A protein surface that mixes exposed strands with charged side chains poses a double problem: a binder must cover its nonpolar patches while compensating the polar groups that it strips of water. The site studied here, on a thioesterase domain-containing protein from Nocardiopsaceae, was such a surface.

The target sequence was: MQEGTSVETPTGQRHVFLGHVRFADLDPLNHVNNVRMLTYLEDARISLLRWDDADSSSRFGDVVVARHEVDYLRPLQMRRDPFRVETWVTEIRNASFTVRYEILDDDAVYLKALSVLVAYDLAQQRPRRLSPEERAHLARYYLP

The starting design, a helical minibinder of 69 residues, was: GETPEEAFARLPKRVQRQMRHVFPRYRDPRQLRQYARQIKRNMNLTEEEKERLDRFFEARIAEIEAEQQ

Co-folded model of the target and the binder:
């Protein structure tokens, strides 16, 4: 069997999520609150994991966040146009995977981060293995 | 037909700026359709601008699908 040896692994792509700053996101210094920045990452992550054009039988299961690391590089301020959250996968293990993020626009990178996510079985309250379908979905965004 | 590059140039400049550095990297039609929906939802486009955007994405997806055969 030549499993895997004849399969061309395409270069993954960064997932792009478009977010908006809302007045409620701002702190007294007129910058987006640092905790609110994490909610932008969560929205992007959820968007990456969702099968928008898949049938109802194809979806990502539950995951929990085991760890975040965040570098706040530049303040994000109120703006008319959306900012981007670019998200990609750097590591896929049996029951976990690592994503990286940038919050940016054409002018600057405002934030860089990573998250370690664990596939989770909510009914049994324990980690579960990633399915082959989930692994294939993550591979679309895999950029080691 | 109009090339994807020609269709891109007809998009509003602020849309072009949003897409310029991201779009060449996207080669998966599912990701392109998701991104198109996000642009339409988030950038307050007129109906004519949405139609131009749709023509661009359709042309780009057709180009990618032809290259993958």
């Amino acid at each position: 069997m030549q499993e895997g040896t004849s399969v061309e692994t395409p270069t993954g792509q960064r997932h792009v999520f478009l977010g908006h700053v809302r007045f409620a996101d701002l702190d007294p210094l007129n910058h987006v609150n640092n905790v609110r920045m994490l909610t932008y990452l969560e929205d992007a992550r959820i968007s990456l994991l969702r099968w928008d054009d898949a049938d109802s039988s194809s979806r990502f299961g539950d995951v929990v966040v085991a760890r975040h690391e965040v570098d706040y590089l530049r303040p994000l301020q109120m703006r008319r146009d959306p900012f981007r959250v670019e998200t990609w996968v750097t590591e896929i293990r049996n029951a976990s995977f690592t994503v990286r993020y940038e919050i940016l626009d054409d002018d600057a990178v405002y934030l860089k981060a990573l998250s370690v996510l664990v596939a989770y079985d909510l009914a049994q309250q324990r980690p579960r293995r990633l399915s082959p379908e989930e692994r294939a979905h993550l591979a679309r965004y895999y950029l080691p | 037909g109009e090339t994807p590059e020609e269709a891109f140039a007809r998009l509003p400049k602020r849309v072009q700026r949003q897409m310029r550095h991201v779009f060449p990297r996207y080669r998966d039609p599912r990701q392109l359709r998701q991104y198109a929906r996000q642009i339409k939802r988030n950038m307050n486009l007129t109906e004519e601008e949405k139609e131009r955007l749709d023509r661009f994405f359709e042309a780009r997806i057709a180009e990618i699908e032809a290259e993958q055969q």

Every structure and outcome here was computed, and none was confirmed by experiment. At each step, a script made replacements in the parent, the best design up to that point. Initially, the binder's helices 2 and 3 lay against target V16 and L18, with salt bridges around them.

The first step made V22->W and R25->N in helix 2, and R30->Y and Q34->F in helix 3. V22 had touched target V16 and Q34 target D52, while R25 and R30 had paired with target E86 and D53. The set was predicted to be about neutral, and the parent stayed. W22 reached target R84, and N25 and Y30 made hydrogen bonds, but both salt bridges disappeared, so gains and losses may have cancelled.

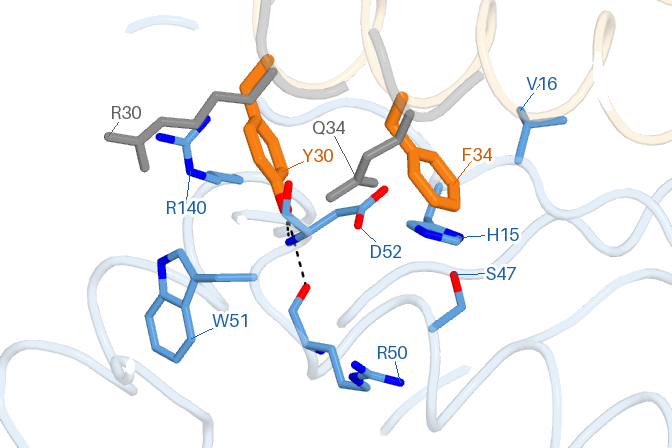
R30->Y and Q34->F are shown near target H15, V16, S47, D52 and R140, with old side chains gray, new ones orange and target residues blue. Here and below, any dashes link polar atoms that lie close in one sampled model; the discussion ignores those that don't recur across predictions.

Step 2 combined R17->Y, D28->M, Q31->D and Q38->V. R17 and D28 had only grazed the target, whereas Q31 had rested against target Q13 and Y141, and Q38 had hydrogen-bonded to the backbone of target V16 and L18. Predicted affinity was about unchanged, and the parent was retained. The variant could not be placed reliably, so contacts could not explain the result.

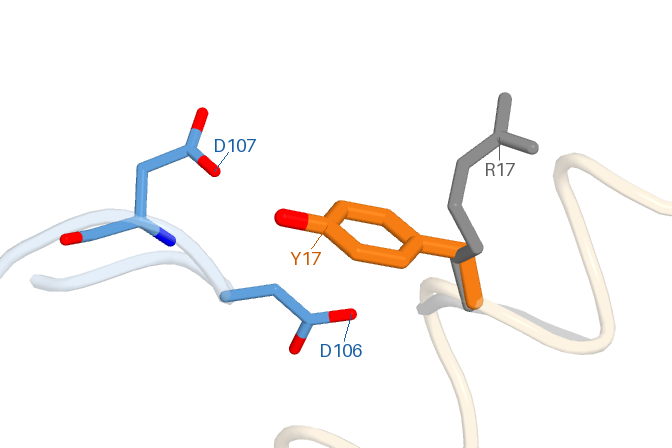
R17->Y is shown near target D106 and D107, with the variant laid onto the parent's pose.

Next came R14->E and D28->P. Binder R14 had formed a salt bridge with target D81, and D28 sat in the loop between helices 2 and 3. Predicted affinity fell. The binding mode was uncertain, but a glutamate could have repelled D81, or proline could have strained the loop.

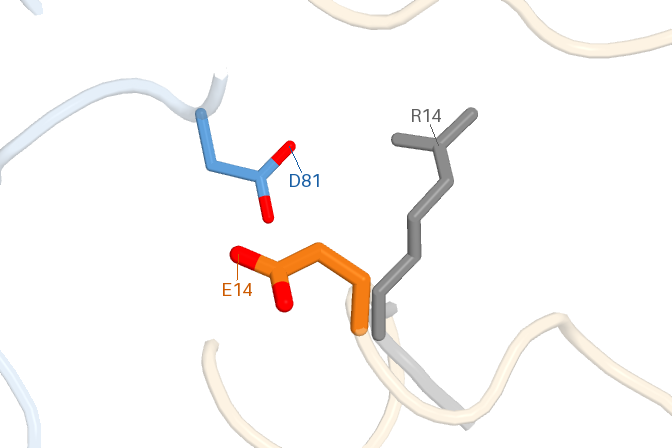
Binder R14->E is shown beside target D81, with the variant superimposed on the parent's pose.

Step 4 paired R17->A, at the fringe near target D106, with Y35->M, whose original ring had covered target V16 and L18. The variant was a poorer predicted binder. No dependable arrangement emerged, though a flexible methionine may have covered that nonpolar patch less well.

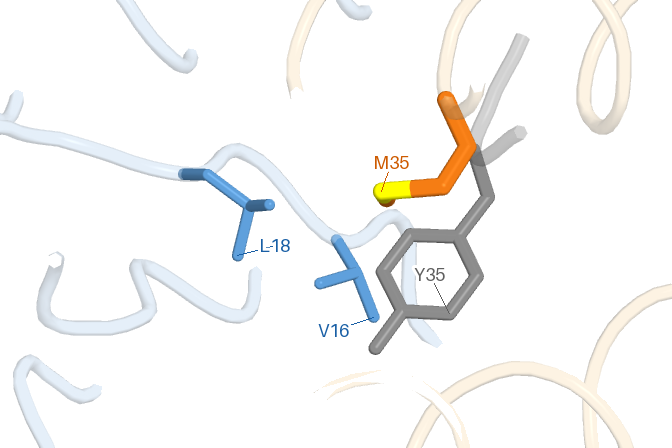
Y35->M is shown with target V16 and L18.

Step 5 made R25->H, Y26->N, R37->H and M43->L. The arginines had paired with target E86 and D52, Y26 had lain against target Q13 and R14, and M43 against target P82. This design underperformed in silico. Its placement was unresolved, leaving the removal of salt bridges as just one plausible cause.

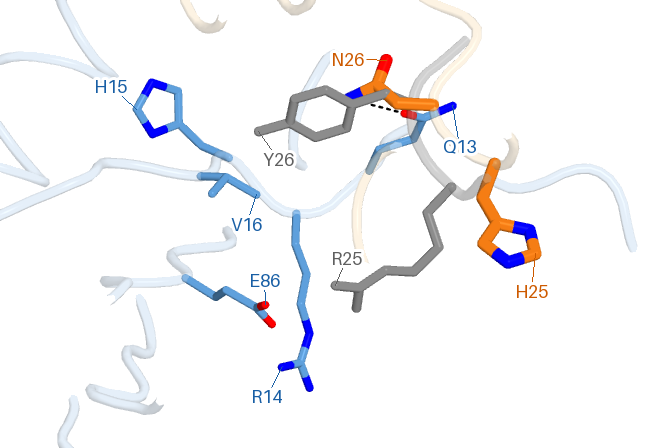
Y26->N and R25->H are shown with target Q13, R14, H15, V16 and E86.

In step 6, V22->W and M43->W enlarged side chains that had touched target V16 and P82. The pair was predicted to be deleterious, and the geometry of the complex was doubtful. Since W22 had been tolerated in the first step, suspicion fell on the bulk of W43, although the accompanying replacements differed.

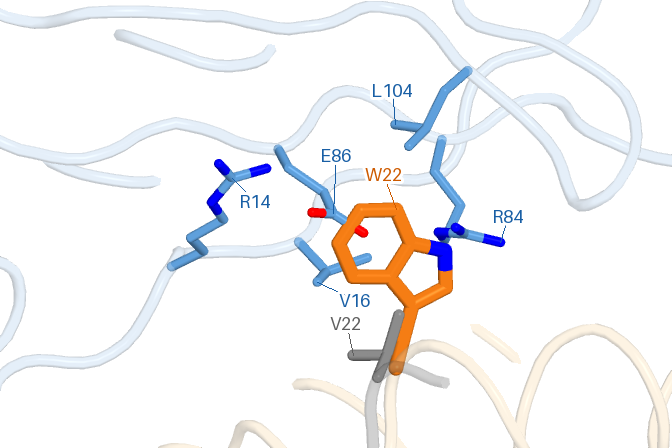
V22->W is shown near target R14, V16, R84, E86 and L104, overlaid on the parent's pose.

Step 7 made only Q31->R, at the helix 3 position touching target Q13 and Y141. Predicted affinity was lower, so the starting design remained the parent. There was no trustworthy pose to inspect, but repulsion from nearby target R140 was a reasonable inference.

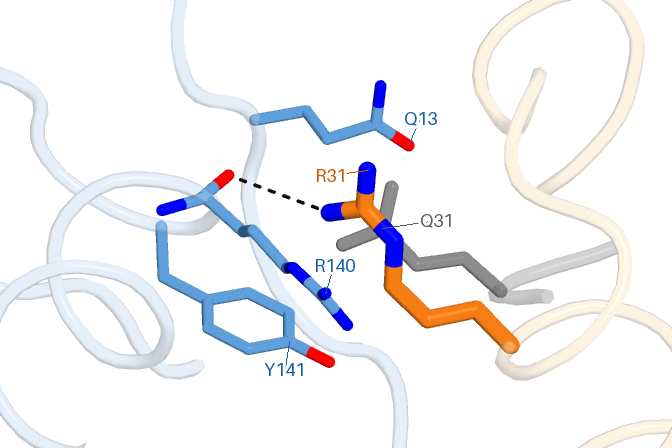
Q31->R is shown with target Q13, R140 and Y141.

Step 8 made only N42->K, at the end of helix 3, where asparagine had touched target L18 and hydrogen-bonded to target H20. Predicted affinity rose sharply, and this variant became the parent. K42 still lay against both residues and kept its backbone bond to H20, but exchanged the other H20 bond for one to the backbone of target L18. Lysine's length probably let its carbon chain pack while its amino group reached a backbone carbonyl.

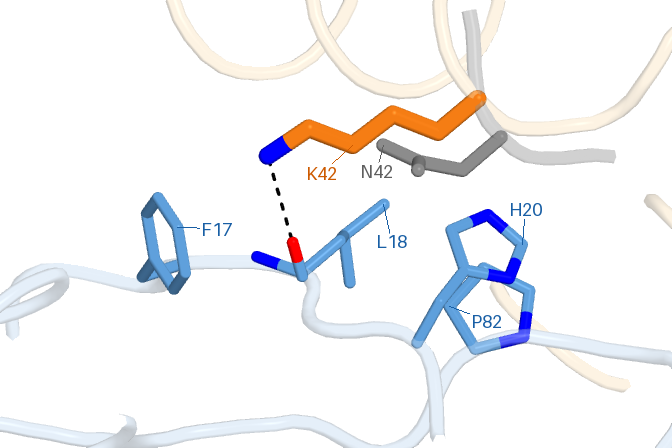
N42->K is shown with target F17, L18, H20 and P82.

Step 9 brought Q31->D and I39->V to helix 3, where the parent's residues had touched target Q13 and L18, respectively. The result was a better predicted binder, and both were carried forward. D31 hydrogen-bonded to target Q13 and Y141 and formed a salt bridge with target R140, while V39 scarcely reached target L18. Charge pairing was the likelier source of the gain, in keeping with the arginine result at this position. However, D31 was never tested alone, and its combination in step 2 had brought no gain.

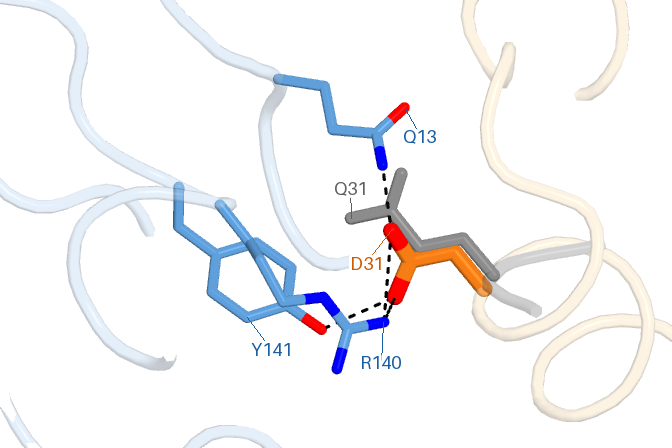
Q31->D is shown with target Q13, R140 and Y141.

Step 10 tried A7->G, away from the target in helix 1, and Q34->N, where glutamine now only brushed target H15, V16 and S47. Predicted affinity held about level, and neither was kept. G7 made no lasting contact and N34 remained marginal, which probably explained the lack of change.

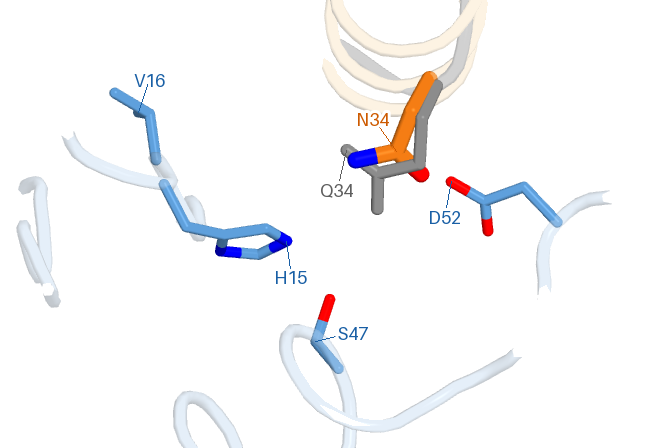
Q34->N is shown with target H15, V16, S47 and D52.

Step 11, Y26->M, replaced a loop tyrosine that had touched target Q13 and V16 and bonded to the latter's backbone. The variant outperformed the parent in silico and took its place. M26 retained only the packing against V16, so the contacts did not readily explain the gain. Perhaps a flexible nonpolar chain fitted there more easily than a rigid ring.

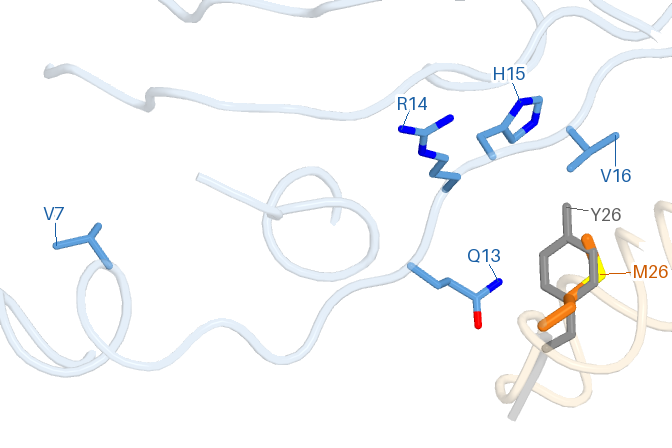
Y26->M is shown with target V7, Q13, R14, H15 and V16.

Step 12 combined F8->Y, Q18->V, V22->Q and K42->L. F8 had lain outside the interface and Q18 at its margin, V22 had touched target V16 and R84, and K42 had bonded to the backbone of target L18. Predicted affinity fell steeply, and the set was discarded. V18 met target D81 and Q22 bonded to target R84, while L42 still packed but lost the hydrogen bonds to target L18 and H20. Given step 8, losing lysine was the leading explanation, though the other replacements could have contributed.

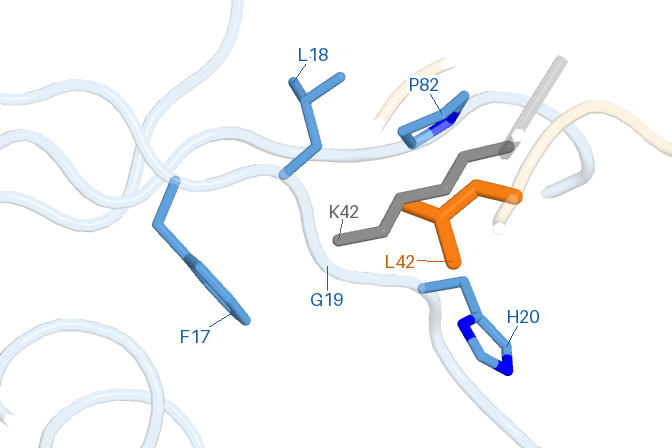
K42->L is shown with target F17, L18, G19, H20 and P82.

Step 13 made Q18->L, V22->P, Y35->L and L53->V. Q18 had skimmed target L18, D81, P82 and R84; V22 and Y35 had shared target V16; and L53, in helix 4, had no stable contact. The combination was predicted to be beneficial and became the parent. Binder L18 settled against target L18 and R84, and its backbone bonded to R84. P22 touched only R84, L35 covered target V16 and L18 as tyrosine had, and V53 stayed clear. Closer packing at position 18 may have helped, but no replacement was isolated.

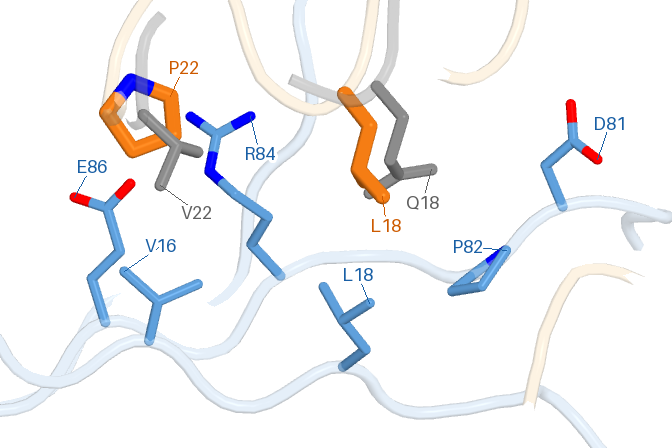
Q18->L and V22->P are shown with target V16, L18, D81, P82, R84 and E86.

Step 14 introduced R20->N, R25->K, R30->L and Q34->F. R20 and R25 had paired with target D106 and E86, R30 had leaned on target R140, and Q34 had bonded to target S47. Predicted affinity was lower, and the parent stood. Both salt bridges and the S47 bond vanished, and binder L35 left target V16. New contacts, from F34 to target H15 and from R37 to target D52, apparently did not compensate.

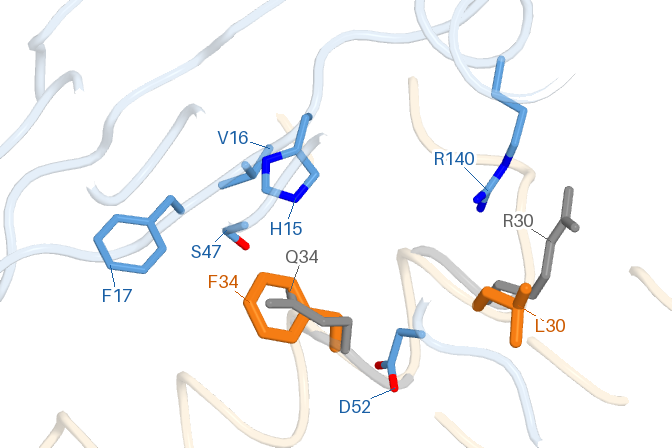
Q34->F and R30->L are shown with target H15, V16, F17, S47, D52 and R140.

Step 15 made L18->V, H21->R, P24->R and R33->E. Binder L18 had lain against target L18 and R84, H21 had bonded to target D106, and the others had no persistent partners. The set was predicted to be roughly neutral and was not adopted. V18 still touched target L18 and kept the backbone bond to R84, which may have sufficed, while R21 made only glancing contacts.

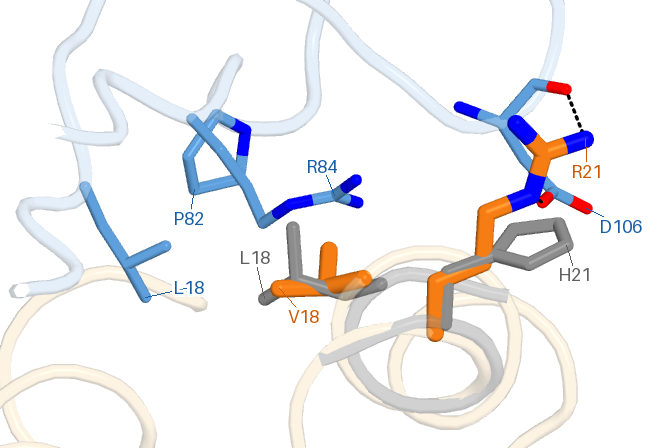
Binder L18->V and H21->R are shown with target L18, P82, R84 and D106.

Step 16 tried L18->W, P22->A, R30->H and R37->K. Binder L18 and P22 had both touched target R84, R30 had touched target R140, and R37 had no steady partner. This was a far poorer predicted binder and was dropped. W18 still packed but lost the backbone bond to R84, while A22 and H30 made little contact. Binder R20 and H21 also lost target D106, suggesting that the bulky tryptophan, or the removal of proline, had shifted helix 2.

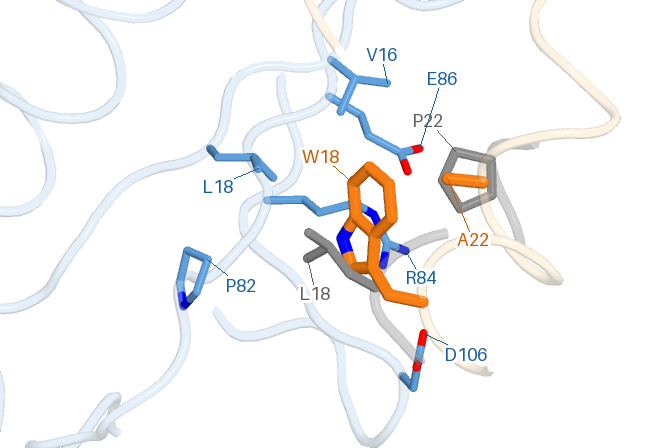
Binder L18->W and P22->A are shown with target V16, L18, P82, R84, E86 and D106.

The best design overall came from step 13 and carried Q18->L, V22->P, Y26->M, Q31->D, Y35->L, I39->V, N42->K and L53->V. Its predicted affinity was far higher than the starting design's, and its interface was modelled with confidence.

Its sequence was: GETPEEAFARLPKRVQRLMRHPFPRMRDPRDLRQLARQVKRKMNLTEEEKERVDRFFEARIAEIEAEQQ

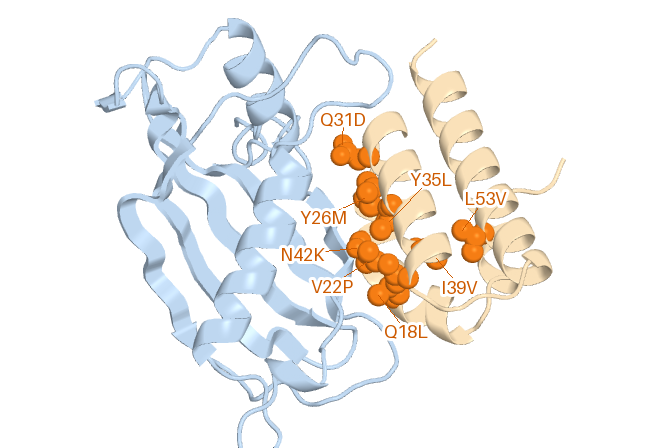
The whole final complex is shown with the target pale blue, the binder pale orange and the side chains that differ from the start as orange spheres.

For this target, the predictions favored a nonpolar center held by hydrogen bonds to the target's backbone. Lysine at binder position 42 and methionine at 26 had the clearest support, each having been tested alone. Leucines at 18 and 35 covered the patch formed by target V16 and L18, while glutamine at 38 bonded to the same strand. Around that center, the favored design matched charges, with aspartate at 31 facing target R140 and arginines at 14, 20 and 25 facing target D81, D106 and E86. The predictions argued against arginine at 31 and, less directly because the replacements came in groups, against leucine at 42, tryptophan at 18 or 43, and stripping away the outer salt bridges.